Engineer: How does an antibody grip a surface where aromatic and aliphatic side chains lie between opposite charges? That is the problem posed by this GDCCVxC domain-containing (seleno)protein from Pseudomonadota.

The target sequence is MIDNKLKLTSTITCPSCGFCCEERMSACQWFYECKQCHALLRAKLGDCCVFCSYGDVPCSPIQQGAGCCKST

The starting Fv, numbered sequentially along each chain, is VH: QVQLQQSGPELVRPGVSVKISCKGSGYTFTDSNMHWVKQSHAESLEWIGVIFPSNGNANYNQKFKDKATMTVDISSSTAYLELARLTSEDSAIYYCARLDDELYLLDYWGQGTLVTVSS VL: DIVMTQTPKFLLVSAGDKVTITCKASQSIIIVLTWYQQKPGQSPKLLIYYASNRYTGVPDRFTGSGYGTDFTFTISTVQAEDLAVYFCQQGYEQPPTFGGGTKVEIK

Modelled complex:
Amino acid sequence: MIDNKLKLTSTITCPSCGFCCEERMSACQWFYECKQCHALLRAKLGDCCVFCSYGDVPCSPIQQGAGCCKST
Amino acid sequence: QVQLQQSGPELVRPGVSVKISCKGSGYTFTDSNMHWVKQSHAESLEWIGVIFPSNGNANYNQKFKDKATMTVDISSSTAYLELARLTSEDSAIYYCARLDDELYLLDYWGQGTLVTVSS
Amino acid sequence: DIVMTQTPKFLLVSAGDKVTITCKASQSIIIVLTWYQQKPGQSPKLLIYYASNRYTGVPDRFTGSGYGTDFTFTISTVQAEDLAVYFCQQGYEQPPTFGGGTKVEIK
Repeated sequence: MIDNKLKLTSTITCPSCGFCCEERMSACQWFYECKQCHALLRAKLGDCCVFCSYGDVPCSPIQQGAGCCKST
Repeated sequence: QVQLQQSGPELVRPGVSVKISCKGSGYTFTDSNMHWVKQSHAESLEWIGVIFPSNGNANYNQKFKDKATMTVDISSSTAYLELARLTSEDSAIYYCARLDDELYLLDYWGQGTLVTVSS
Repeated sequence: DIVMTQTPKFLLVSAGDKVTITCKASQSIIIVLTWYQQKPGQSPKLLIYYASNRYTGVPDRFTGSGYGTDFTFTISTVQAEDLAVYFCQQGYEQPPTFGGGTKVEIK
């Protein structure tokens, strides 16, 4: 079954402590603070947003096949 | 040392376009995003958008999507901002600024390019 | 878009005075707040990043603090060369947005 609907949440995994947290994707977000260890995460070079870098679902522009807010 | 050198002032008539250049030196041009910022007067700064020189992709502030076009020429380490259908509201100083990829900060700014649209 | 509300718009002070400028974000930006200095006829210069870190070569009299929505920038003992417009900028999400600026003049 092909699902063409946008995913509006993504589970971020903190690279510092491993904590997983489901987050709503409401903007092209460049930074994220881990809810457990408070590490300040930033999008990796070439990634559109923190969800592309650390999430299991990429941000909405990437899901739609559009360019992202940061050029890679 | 990092340096961003912009093209000189432009005095243009309404309805034409202008293309501003920003030459980067002292760093690897394709390793940093290039941002463009408009300053209409001393306290009015607006982000126009970002372009990544490695692939030419660009993201625009929605306010400038029909006004501005950003491009790069990797061979000359130069970014360009083209402004279309100029009006008096486009008169401003336009800055390029590079993103420091280690800190994600606009750490180096060009000297600015004054665009004056005369009626 | 995140709105950055910067106060005051203008300060007239004497050399040696303490200057305090505030920025309020319309939503949390954690600590992703940058302060710039723009002297007359010059481009913006980065002073403070991540709310409280001084950029390389920035004198100790410039400090910043804050988390979330409320941010403060301070010049502990203002000098004549500090005459400039100061502004904040959030870099948390696109589009990055700027405060309205604070013009500091020395009498």

Analyst: Every structure and binding outcome here is a computer prediction, not a measurement. Initially, VL covers the target's stretch from Cys28 to Glu33, plus Leu40, while VH reaches Phe31, Arg42, Cys68 and Cys69.

Engineer: VH leucine 99, in CDR-H3, has no lasting target contact. What if it becomes glutamate?

Analyst: The mutant is a better predicted binder and becomes the parent. Glu99 forms a salt bridge with the target's Arg42, which probably outweighs the loss of VH Glu102's backbone hydrogen bond to that arginine.

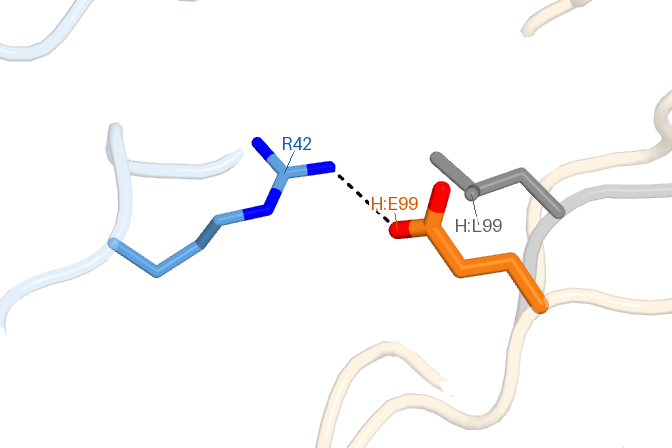
VH leucine 99 to glutamate beside Arg42, with the old side chain gray, the new orange and the target blue. Here and below, any dashes link polar atoms that lie close in one sampled model; the text goes by what most predictions agree on, which may be fewer bonds.

Engineer: In VL CDR-L3, take glycine 91 to glutamate and glutamate 93 to glutamine. The first grazes the target's Trp30 and Phe31; the second rests against its Ala27.

Analyst: The calculation favors the pair, and both carry forward. Each new residue touches the target only lightly, but VH His35 now meets Trp30. The fit around that ring may improve, though neither substitution can be credited alone.

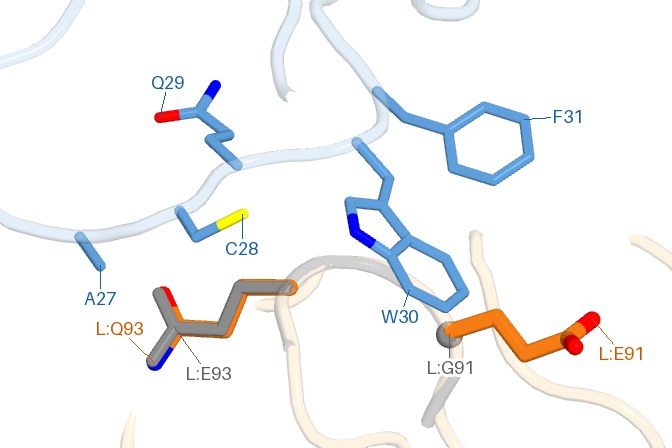
VL glycine 91 to glutamate and glutamate 93 to glutamine, with target residues Ala27 through Phe31.

Engineer: What about VH serine 54 to aspartate with VH glutamate 99 to aspartate? The serine brushes the target's Leu45, and the glutamate holds Arg42.

Analyst: This mutant is predicted to bind worse. Neither aspartate keeps a stable contact. Being one carbon shorter than glutamate, Asp99 probably cannot reach the arginine.

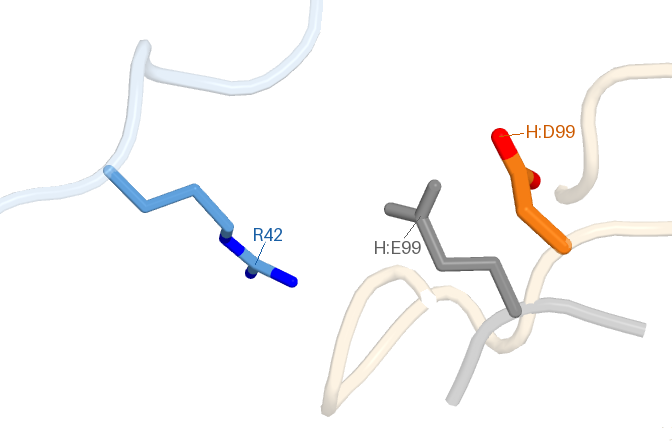
VH glutamate 99 to aspartate, near target Arg42.

Engineer: Consider VH asparagine 33 to serine and VL isoleucine 30 to aspartate. They respectively skim the target's Leu45 and lie against its Glu33.

Analyst: That is a far poorer predicted binder. Ser33 keeps the light touch, while Asp30 puts a negative charge beside Glu33. Repulsion is the likely cause, though the substitutions are not separated.

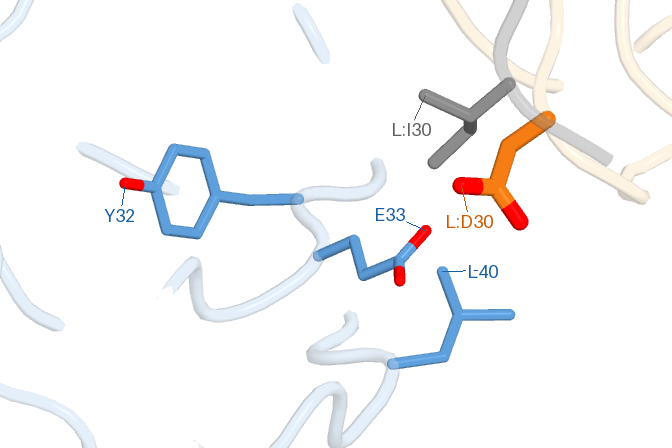
VL isoleucine 30 to aspartate, with target Tyr32, Glu33 and Leu40.

Engineer: And VL isoleucine 31 to glycine with VL glutamate 91 to phenylalanine? The isoleucine just reaches the target's Leu40, and the glutamate grazes Trp30 and Phe31.

Analyst: The calculation disfavors them. Phe91 meets Trp30, but VH His35 loses that ring and Gly31 makes no steady contact. The phenylalanine may simply trade one contact for another.

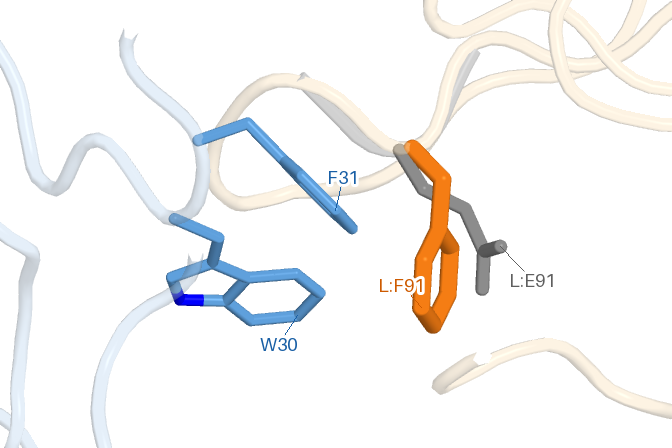
VL glutamate 91 to phenylalanine, beside target Trp30 and Phe31.

Engineer: Take VH asparagine 59 to tyrosine and VL tyrosine 50 to alanine. The asparagine now only brushes the target's Cys48 and Cys68; the tyrosine, in CDR-L2, covers Phe31 and Leu40.

Analyst: Predicted binding is much worse. Tyr59 settles against both cysteines, but Ala50 loses both its partners. Uncovering that hydrophobic patch plausibly costs more than the new ring supplies.

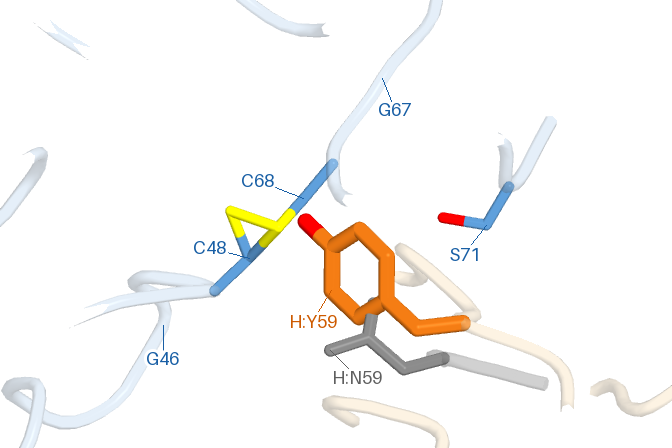
VH asparagine 59 to tyrosine, with target residues including Cys48 and Cys68.

Engineer: How about VH serine 54 to alanine and VL isoleucine 30 to valine, at the light Leu45 contact and the Glu33 contact respectively?

Analyst: Predicted binding is essentially unchanged, so the parent stays. Ala54 lets go of Leu45, and Val30 still lies against Glu33. A smaller uncharged side chain seems adequate there.

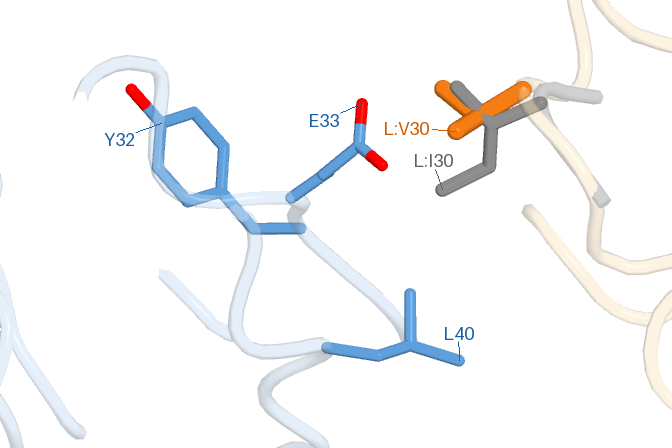
VL isoleucine 30 to valine, with target Tyr32, Glu33 and Leu40.

Engineer: Now VL isoleucine 31 to lysine and VL tyrosine 92 to phenylalanine. The isoleucine grazes the target's Leu40. The tyrosine contacts Gln29 and Phe31, hydrogen bonds to Gln29, and pairs backbones with Trp30 and Phe31.

Analyst: This mutant is predicted to bind better and becomes the parent. Lys31 sits more firmly against Leu40, perhaps through its long hydrocarbon stem. Phe92 keeps everything except the Gln29 hydrogen bond, so the hydroxyl appears dispensable. Either substitution could supply the gain.

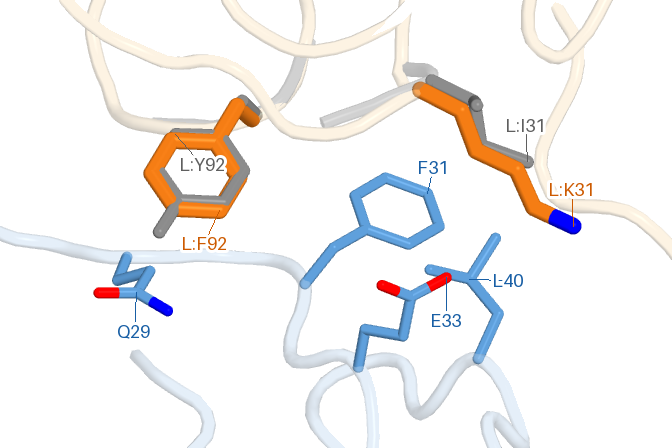
VL isoleucine 31 to lysine and tyrosine 92 to phenylalanine, with target Gln29, Phe31, Glu33 and Leu40.

Engineer: What of VH phenylalanine 52 to tyrosine with VL glutamine 94 to lysine? The phenylalanine has no regular partner. The glutamine touches the target's Cys28, Trp30 and Cys69, and pairs backbones with Cys28.

Analyst: The calculation has no real preference, and neither is kept. Tyr52 reaches Leu45, while Lys94 loses Cys69 and VH His35 leaves Trp30. The backbone bond survives, which may matter more.

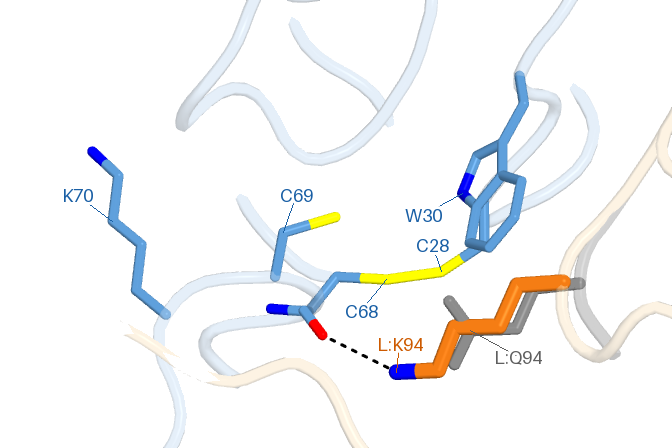
VL glutamine 94 to lysine, with target residues including Cys28, Trp30 and Cys69.

Engineer: Suppose VH alanine 58, which is clear of the target, goes to tryptophan, and VL phenylalanine 92, against Gln29 and Phe31, goes to valine.

Analyst: The result is a poorer predicted binder. Trp58 contacts the target's Lys70 and hydrogen bonds to its backbone. Val92 keeps the backbone pairing and Phe31 but loses Gln29, suggesting that a peripheral gain cannot replace the central ring.

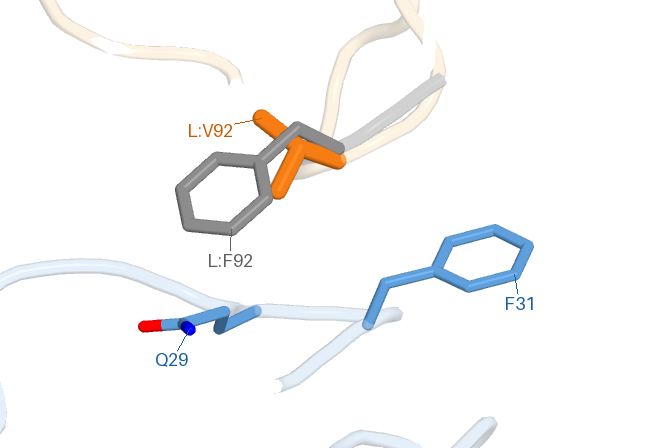
VL phenylalanine 92 to valine, beside target Gln29 and Phe31.

Engineer: And VH phenylalanine 52 to tyrosine alone, at that partnerless CDR-H2 position?

Analyst: It is predicted to bind about equally well and is not adopted. This time Tyr52 has no lasting contact either, so its earlier touch on Leu45 looks incidental.

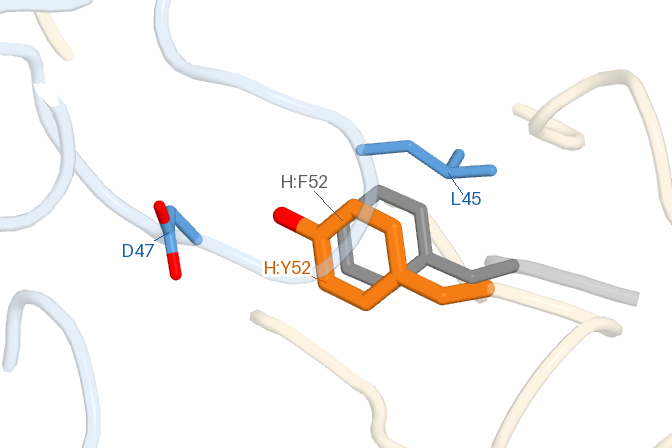
VH phenylalanine 52 to tyrosine, with target Leu45 and Asp47.

Engineer: What does VL phenylalanine 92 to leucine do, where the ring meets the target's Gln29 and Phe31?

Analyst: It is disfavored by the calculation. Leu92 keeps the same partners and backbone bonds, so the contacts do not explain the drop. A flat aromatic face may fit more closely than a branched chain.

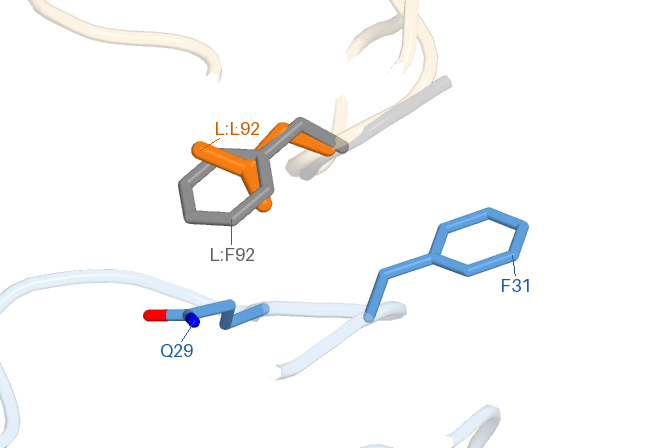
VL phenylalanine 92 to leucine, beside target Gln29 and Phe31.

Engineer: Take VH histidine 35 to isoleucine and VL glutamine 94 to phenylalanine. Both touch the target's Trp30, and the glutamine also meets Cys28 and Cys69.

Analyst: The pair is predicted to bind worse. Phe94 preserves the glutamine's contacts, but Ile35 misses Trp30. The cause is uncertain, since the His35 contact has also vanished without penalty.

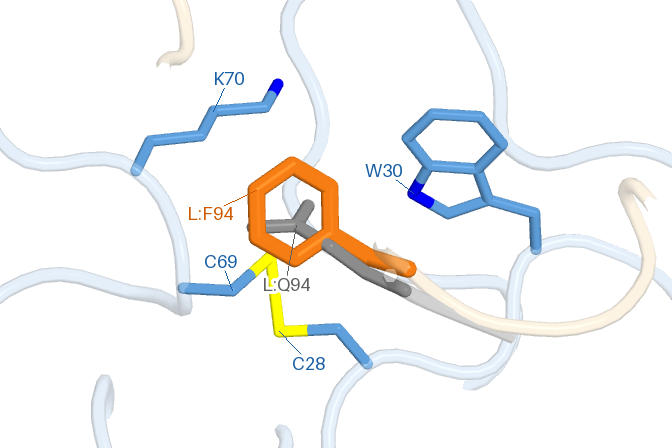
VL glutamine 94 to phenylalanine, with target Cys28, Trp30, Cys69 and Lys70.

Engineer: What about VL tyrosine 55 to histidine with VL glutamine 94 to lysine? The tyrosine has no stable contact; the glutamine has the same three partners.

Analyst: The prediction hardly moves, and the parent stands. His55 stays out of contact. Lys94 retains Cys28 and Trp30 and hydrogen bonds to Cys69's backbone, while VH His35 again leaves Trp30. Lysine appears to be tolerated here.

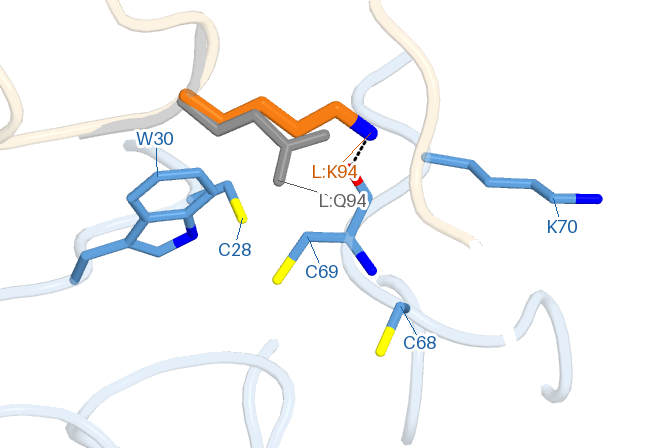
VL glutamine 94 to lysine, with target residues including Cys28, Trp30 and Cys69.

Engineer: And VL phenylalanine 92 to asparagine, at the contact with the target's Gln29 and Phe31?

Analyst: That gives a poorer predicted binder. Asn92 loses both side-chain contacts and keeps only the backbone bond with Trp30. It is probably too small and polar to cover this surface.

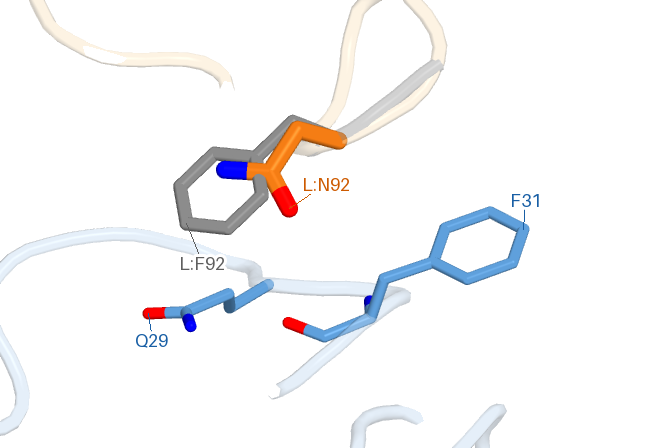
VL phenylalanine 92 to asparagine, beside target Gln29 and Phe31.

Engineer: VL lysine 31 lies against the target's Leu40. What if it becomes arginine?

Analyst: The calculation rates them alike, so lysine stays. Arg31 keeps Leu40 and adds a salt bridge to Glu33 and a hydrogen bond to His38's backbone. The cost of shedding water may offset those additions.

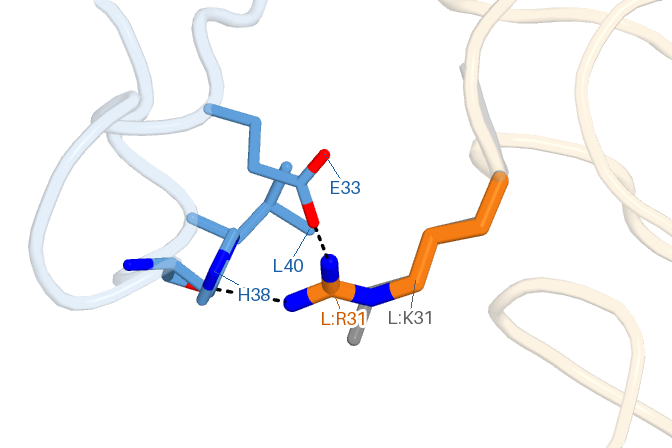
VL lysine 31 to arginine, with target Glu33, His38 and Leu40.

Engineer: Consider VL tyrosine 50 to glutamate with VL proline 96 to alanine. The tyrosine spans the target's Phe31 and Leu40, and the proline touches Trp30.

Analyst: This mutant is strongly disfavored by the calculation. Glu50 keeps Leu40 but loses Phe31; Ala96 still meets Trp30, though VH His35 does not. Both mutants lacking Tyr50 fare far worse in the predictions, implicating its ring, although each carries a second substitution.

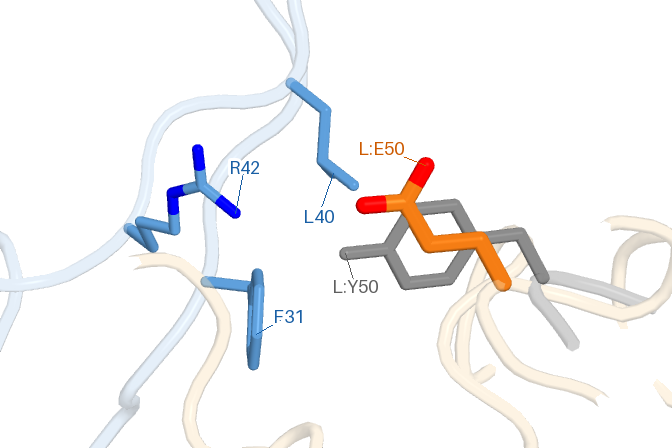
VL tyrosine 50 to glutamate, with target Phe31, Leu40 and Arg42.

Engineer: Which design comes out best overall?

Analyst: The one carrying VH Glu99 and VL Lys31, Glu91, Phe92 and Gln93. It is a far better predicted binder than the start, with moderate confidence in the modelled interface.

Its sequence is VH: QVQLQQSGPELVRPGVSVKISCKGSGYTFTDSNMHWVKQSHAESLEWIGVIFPSNGNANYNQKFKDKATMTVDISSSTAYLELARLTSEDSAIYYCAREDDELYLLDYWGQGTLVTVSS VL: DIVMTQTPKFLLVSAGDKVTITCKASQSIIKVLTWYQQKPGQSPKLLIYYASNRYTGVPDRFTGSGYGTDFTFTISTVQAEDLAVYFCQQEFQQPPTFGGGTKVEIK

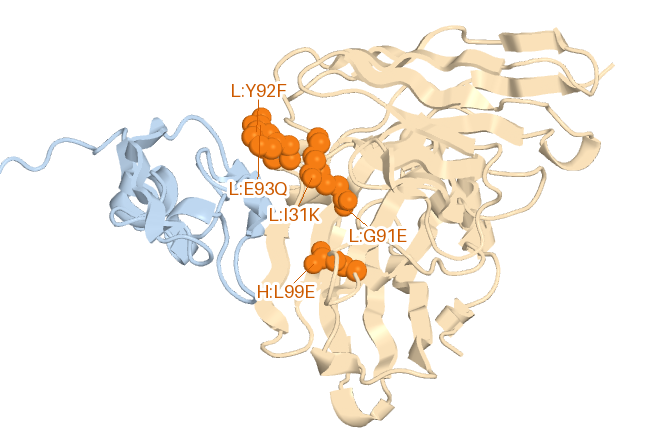
The final complex, with the target pale blue, the binder pale orange and the changed side chains as orange spheres.

Engineer: So what does this target want from a binder?

Analyst: The predictions favor enclosing its Trp30 and Phe31. VH His35 and Trp47 and VL Gln94 and Pro96 surround the tryptophan, while VH Tyr104 and VL Val32, Tyr50 and Phe92 meet the phenylalanine. VL 92 prefers an aromatic ring, as VL 50 probably does, and the backbones of VL 92 and 94 pair with the target's.

At the edges, the predictions favor glutamate at VH 99 to reach Arg42, lysine or arginine at VL 31 over Leu40, and isoleucine or valine at VL 30 beside Glu33, which VL Tyr67 also hydrogen bonds. They argue against an acid at VL 30, a shorter acid at VH 99, and giving up central rings for peripheral contacts.